# Fitting a Nanobody to Ribosomal Protein uL23

How does a binder hold a surface where greasy side chains lie beside charged ones? It has to cover the hydrocarbon while leaving arginines and backbone groups with either water or a hydrogen-bond partner. That was the problem posed by this site on large ribosomal subunit protein uL23 from Frankia alni.

The target sequence: MIPDPRDVILRPVVSEKSYGLLDENVYTFIVHPDANKTQIKLAVQQIFSVRVLRVNTINRQGKRKRTKHGWGHRSATKRALVSLAPGDTIEIFGGPGA

The starting nanobody: QLQLVESGGGLVQAGGSMRLSCAASGFTFIYDMGWHRQAPGKQRELVAKIRYDSPDYDDSVKGRFTISRDNTKNTVYLQMNSLKVEDTAVYYCAAYGLTLSGWRDYWGQGTQVTVSS

This is the structural model for those sequences.
């Protein structure tokens, strides 16, 4: 269980692909790997004061093992594609005025 | 370049008023903003913070200080009324926000407020 929304939403994803999705009002975040779609939806709504229409998740690098002695393990990451209701935006991705 | 810039400090007589401003630049998203203060020889303490439109105040300043936030300018204000000598301190603007590297705390350099009797 992940009680704090800020432990669910870890950081934004900034790339050419994620910027392209902004035209569709879709925002991409790295989220806690154990977070489900409901937790992600609630967290985004609480943190950013917006309405979320849907969440799609993508697991990346799931089972890549470390091949060296150290801590640089390539841990699984989870991405969330978060679609906002019309009229709601999140400026973290350089919206108007950024 | 992320930075917080305080302004508005200075010298004021007891019973007077002063307004502090803090402008944030280079931030991507600010969750809350607020003010802390540190008097000589004392630990830094929270004065007021505001998340969206929900302020929270230390008991020592309730009814005298008002915090407000202009999200269009990423600026927070602290209106300080009925100032007392005990309010003398360096006032630091603080912000907590989400960056490309995750959640981070940011601090201004501080502005001196001196209340003379």

All structures and binding outcomes here were computed predictions, not measurements. Residues are numbered sequentially along each chain, without an antibody numbering scheme. Each candidate was built from, and compared with, the best design so far, which we'll call the baseline.

## 1. F29Y and L100Y

We begin with two of the binder's hydrophobic residues. Phe29 in CDR1 rested on target Ile47 and Phe48, while Leu100 in CDR3 met target Val14. With both changed to tyrosine, predicted affinity decreased. No reliable pose emerged, so neither mutation could be singled out.

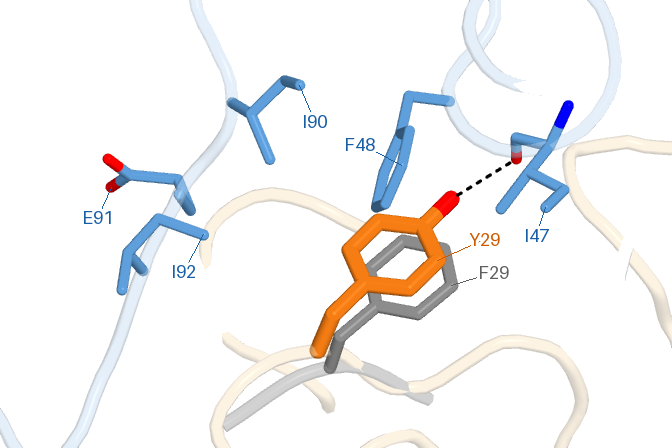
F29Y near target Ile47, Phe48 and Ile92, with the old side chain gray, the new one orange and target residues blue. The close-ups each come from a single predicted structure, whose polar contacts are dashed; the description keeps to bonds found in a majority of the models.

## 2. W103E

Trp103 in CDR3 lay against target Arg6 and Ile47 and hydrogen-bonded to the backbone of Arg6 and Ile9. Glutamate in its place was predicted to be severely damaging, and the complex could not be modelled with confidence. An acid near arginine sounds attractive, but it probably could not replace the indole's broad surface and hydrogen-bond donor.

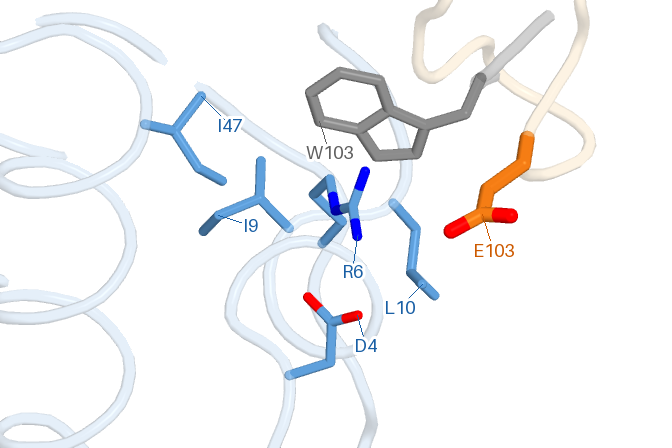
W103E laid onto the baseline pose, with target Arg6, Ile9 and Ile47.

## 3. G102D

Gly102 in CDR3 only grazed target Leu10 and Arg11. Aspartate here was computed to be strongly unfavorable. There was no trustworthy pose to inspect, but the loop may have needed glycine's backbone freedom, or lacked room for a side chain.

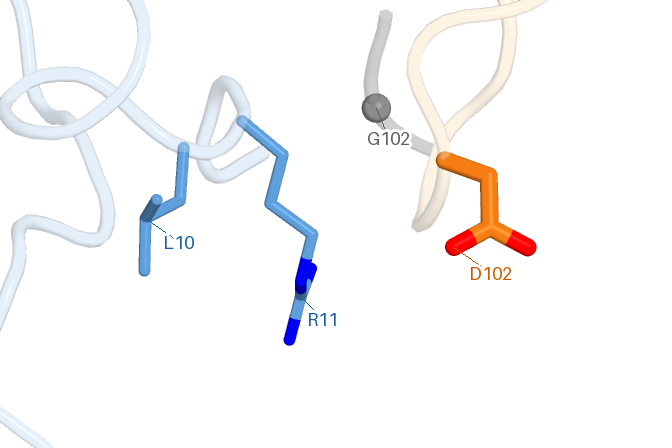
G102D superimposed on the baseline pose, beside target Leu10 and Arg11.

## 4. L98I

Leu98 in CDR3 sat against target Pro12 and Phe48. Its isomer, isoleucine, was inferior by the score. The new residue kept both partners and added target Arg11, while binder Thr28 reached target Gly94 and binder Leu100 reached target Phe93. Those gains did not explain the decline; perhaps branching next to the backbone suited the loop poorly.

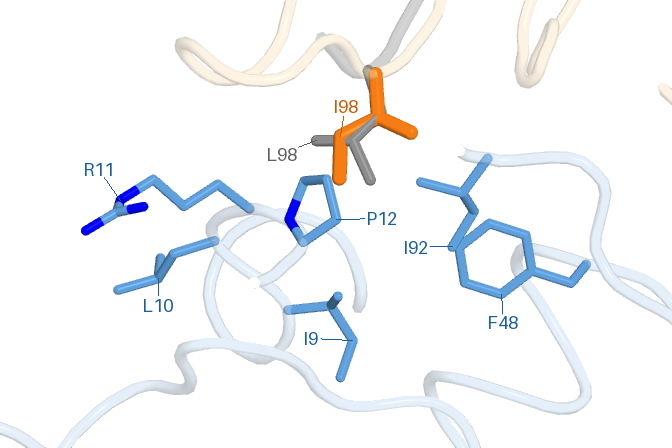
L98I among target Arg11, Pro12, Phe48 and Ile92.

## 5. Y96W

Tyr96 in CDR3 leaned on Arg6, in a target helix. Enlarging it to tryptophan was predicted to impair binding greatly, and the binder's placement became uncertain. Tryptophan often stacks well on arginine, but its fused rings may have been too bulky here.

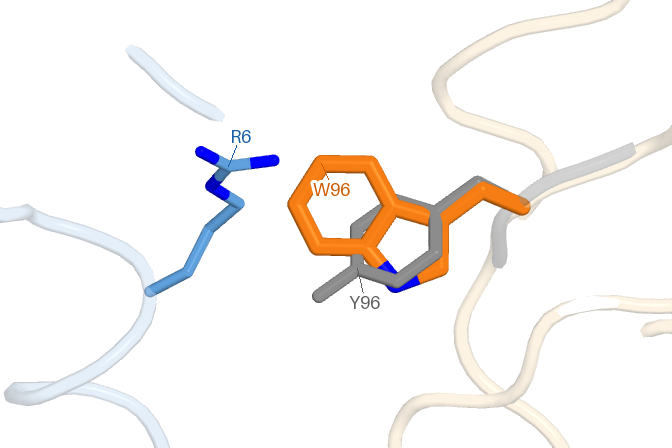
Y96W laid onto the baseline pose, next to target Arg6.

## 6. Y96W and W103I

This candidate combined tryptophan at 96 with isoleucine at 103. Both original residues touched target Arg6, and Trp103 also engaged target Ile9 and Ile47. Predicted affinity decreased sharply, with no dependable pose. Shrinking position 103 thus offered no rescue for Y96W, though the separate cost of W103I remained unknown.

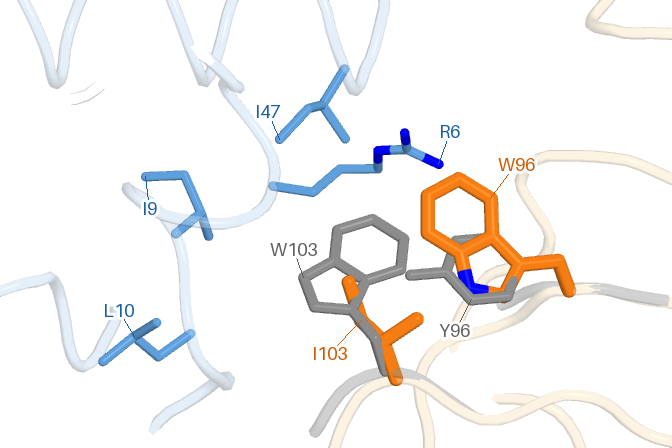
Y96W and W103I overlaid on the baseline pose, with target Arg6, Ile9 and Ile47.

## 7. T28W and L98W

Tryptophan next replaced both Thr28 in CDR1, which contacted target Ile92, and Leu98 in CDR3, which contacted target Pro12 and Phe48. The pair was computed to be highly unfavorable and gave no convincing complex. Crowding was plausible at either position.

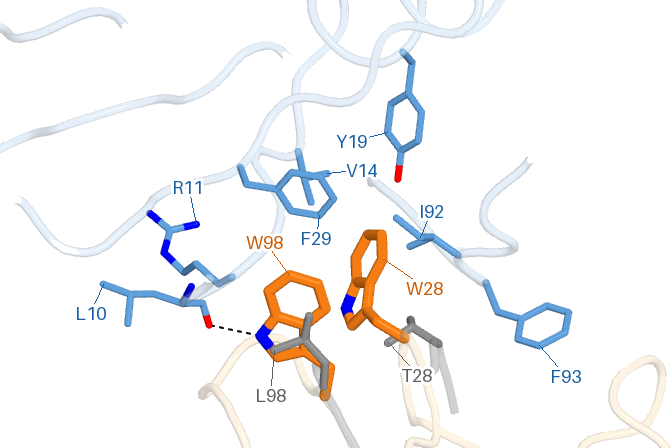
T28W and L98W with target Leu10, Arg11, Phe29 and Ile92.

## 8. T99M

Thr99 in CDR3 brushed Arg11 and Pro12 on a target strand. Methionine was predicted to be tolerated, with essentially no change. It made the same glancing contacts, suggesting that the extra length found little to hold. The starting nanobody remained the baseline.

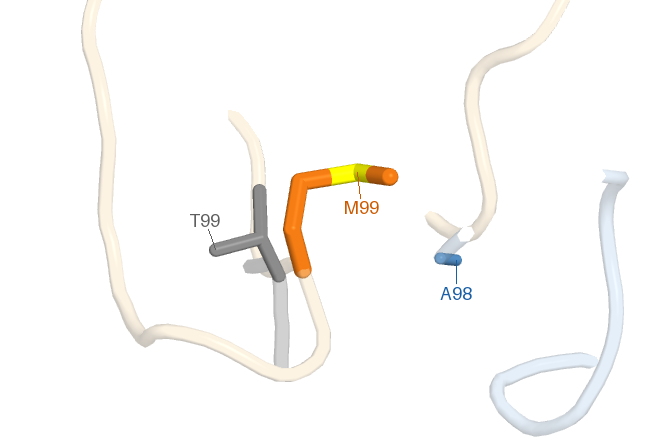
T99M with target Ala98.

## 9. Y96Q

We return to binder Tyr96, against target Arg6, now exchanged for glutamine. This mutation was predicted to improve binding, and it entered the baseline.

Gln96 still lay against Arg6 but also hydrogen-bonded to it. A slim, flexible amide can accept a hydrogen bond from arginine, which may explain why it outdid both aromatic residues. Elsewhere, binder Leu100 gained target Pro12, and binder Thr28 lost target Ile92. Binder Arg51 gave up its hydrogen bond to the target's Gln46 backbone and came close to the like-charged Arg6, costs that were apparently outweighed.

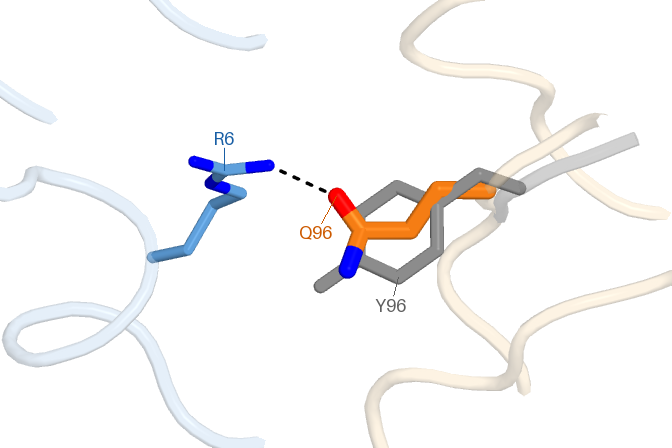
Y96Q beside target Arg6.

## 10. Y31F and L100G

Tyr31 in CDR1 touched target Arg6 and Ile47, and Leu100 in CDR3 now covered target Pro12 and Val14. Removing the former's hydroxyl and the latter's side chain made a candidate far inferior by the score. Its pose was unresolved. Lost packing and a looser CDR3 offered one explanation, but the hydroxyl might also have mattered.

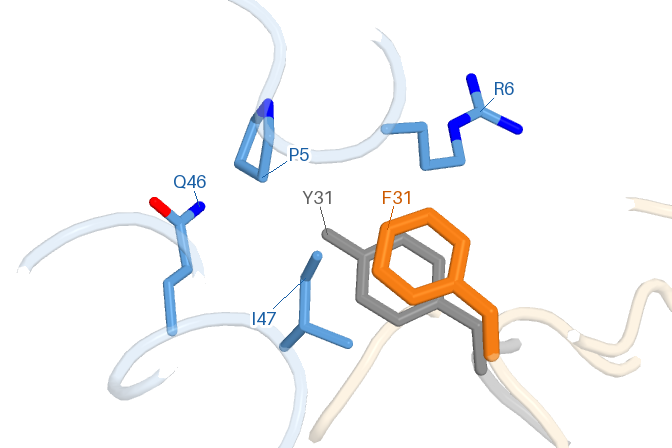
Y31F among target Pro5, Arg6, Gln46 and Ile47.

## 11. F29Y and Y52F

Here one ring gained a hydroxyl and another lost one. Binder Phe29 contacted target Ile47, Phe48 and Ile92 in this baseline, while Tyr52 in CDR2 touched target Ser49 and hydrogen-bonded to the Ile47 backbone. Predicted affinity was about unchanged, and the pair was not kept.

Tyr29 preserved the packing and bonded to the Ile47 backbone, whereas Phe52 retained only Ser49. Binder Arg51 also no longer sat close to target Arg6. One hydrogen bond may simply have substituted for the other.

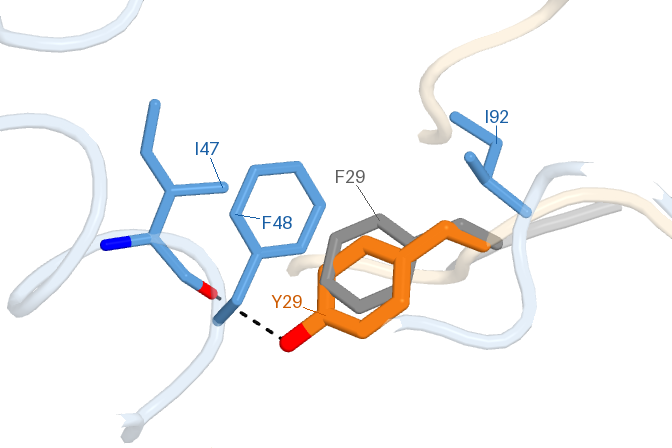
F29Y against target Ile47, Phe48 and Ile92.

## 12. G102L

Binder Gly102, in light contact with target Leu10 and Arg11, became leucine. The mutation was predicted to be very damaging, leaving no credible pose. Since charged and hydrophobic replacements had both fared badly, glycine's small size or backbone flexibility seemed the likely requirement.

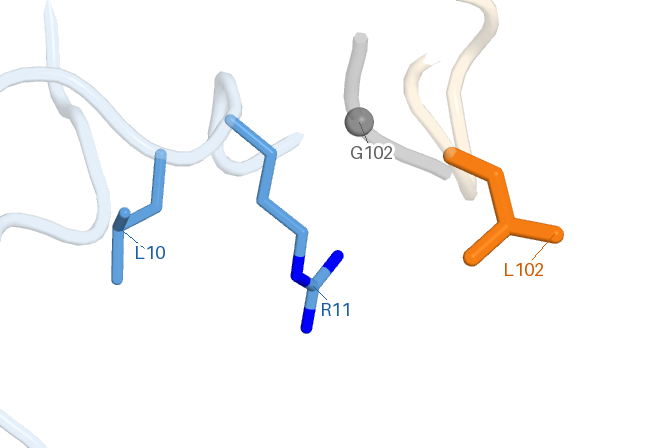
G102L near target Leu10 and Arg11.

## 13. F29L

Leucine replaced binder Phe29, whose ring spanned target Ile47, Phe48 and Ile92. The exchange was computed to be unfavorable. Leu29 reached only Phe48, so hydrophobicity alone appeared insufficient: the patch seemed to call for the reach that phenylalanine and tyrosine shared.

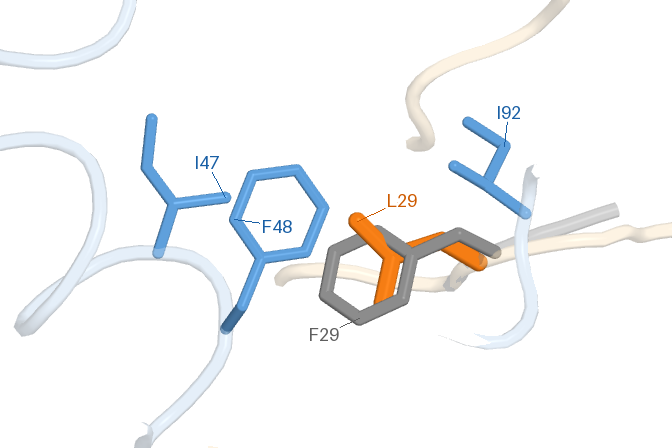
F29L with target Ile47, Phe48 and Ile92.

## 14. F27L and L98F

Phe27 in CDR1 had no persistent target contact, while Leu98 in CDR3 lay against target Pro12, Phe48 and Ile92. When they traded residue types, predicted affinity increased, and both mutations joined the baseline.

Phe98 kept those partners and added the target's Ile9, Leu10, Arg11 and Phe29, although binder Leu100 lost Pro12. Binder Leu27 still made no lasting contact. A flat phenyl ring plausibly filled this hollow better than leucine or isoleucine, without tryptophan's bulk. Neither mutation was tested alone, however, so the credit belonged to the pair.

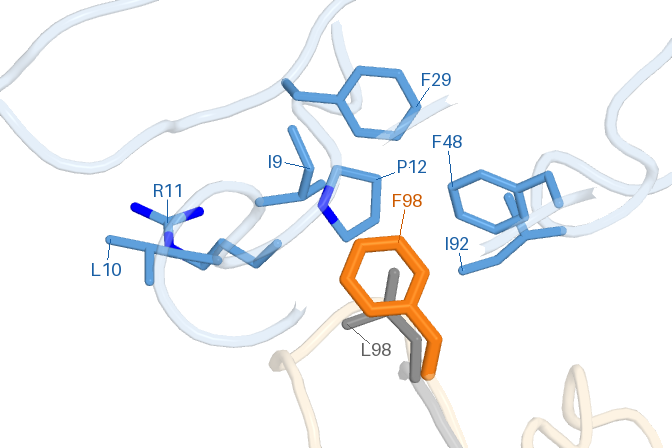
L98F surrounded by target Ile9, Leu10, Arg11, Pro12, Phe29, Phe48 and Ile92.

## 15. S101G

Ser101 in CDR3 only skimmed target Arg11. Trimming it to glycine was computed to be roughly neutral, and the baseline stood. Gly101 kept the faint contact, while binder Gln96 stopped packing against target Arg6. The serine side chain probably contributed little.

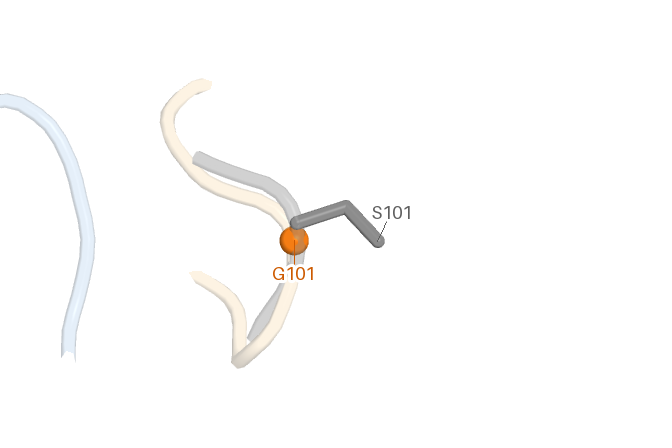
S101G, with no target residue near enough to be drawn.

## 16. Y52L

Tyr52 in CDR2, which touched target Ser49 and hydrogen-bonded to the target's Ile47 backbone, became leucine. This was predicted to be advantageous, and the mutation was kept.

Leu52 lost that bond and scarcely reached Ser49. But look at its neighbor: binder Arg51 now hydrogen-bonded to the backbone of target Gln46 and Ile47. Removing the ring may have let arginine approach the carbonyls at the end of that helix. Phenylalanine, tried alongside F29Y, had kept the ring and brought no such Arg51 bonds.

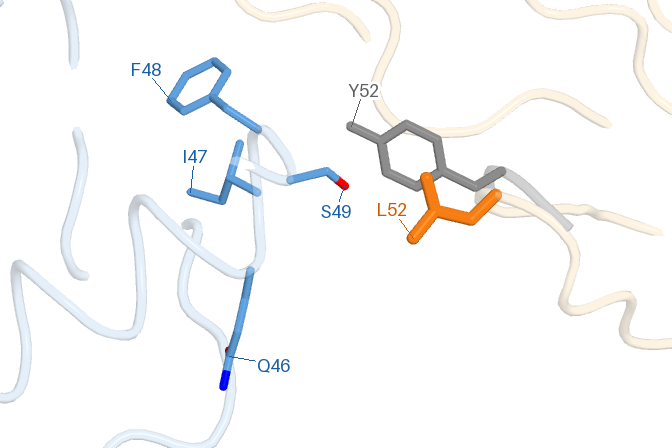
Y52L beside target Gln46, Ile47, Phe48 and Ser49.

## What the target asked of a binder

The best design carried F27L, Y52L, Y96Q and L98F, and was far superior to the start by the score, with a confidently predicted interface.

Its sequence: QLQLVESGGGLVQAGGSMRLSCAASGLTFIYDMGWHRQAPGKQRELVAKIRLDSPDYDDSVKGRFTISRDNTKNTVYLQMNSLKVEDTAVYYCAAQGFTLSGWRDYWGQGTQVTVSS

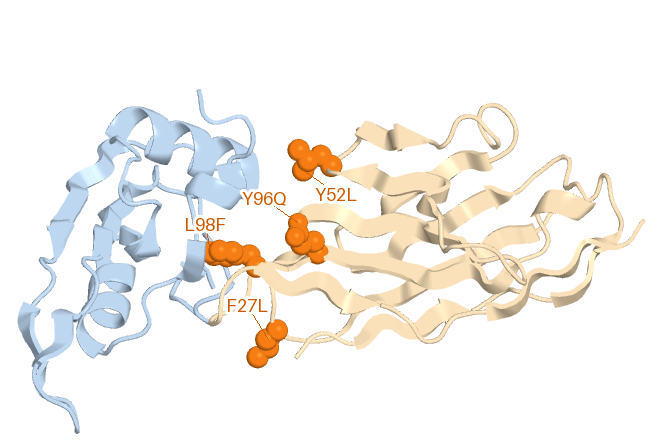
The whole final complex, with the target pale blue, the binder pale orange and side chains that differ from the start as orange spheres.

The predictions favored aromatic rings at binder positions 29 and 98, both meeting target Phe48, with Phe98 (introduced together with Leu27) extending along target Ile9 to Pro12. Binder Leu100 covered target Val14. Around target Arg6, they favored packing from binder Tyr31 and Trp103, backbone hydrogen bonds from that tryptophan, and a slender hydrogen-bond acceptor at 96. In CDR2, they preferred leucine at 52, with Arg51 engaging the target backbone.

The changes to avoid, by these predictions, were a side chain at Gly102, an acid at 103, tryptophan at 96, isoleucine at 98 and leucine at 29. Paired tryptophans at 28 and 98, paired tyrosines at 29 and 100, and Y31F with L100G were also disfavored. Positions 99 and 101 each tolerated the mutation tried, even as their neighbors in the same loop appeared to need a close match in size and shape.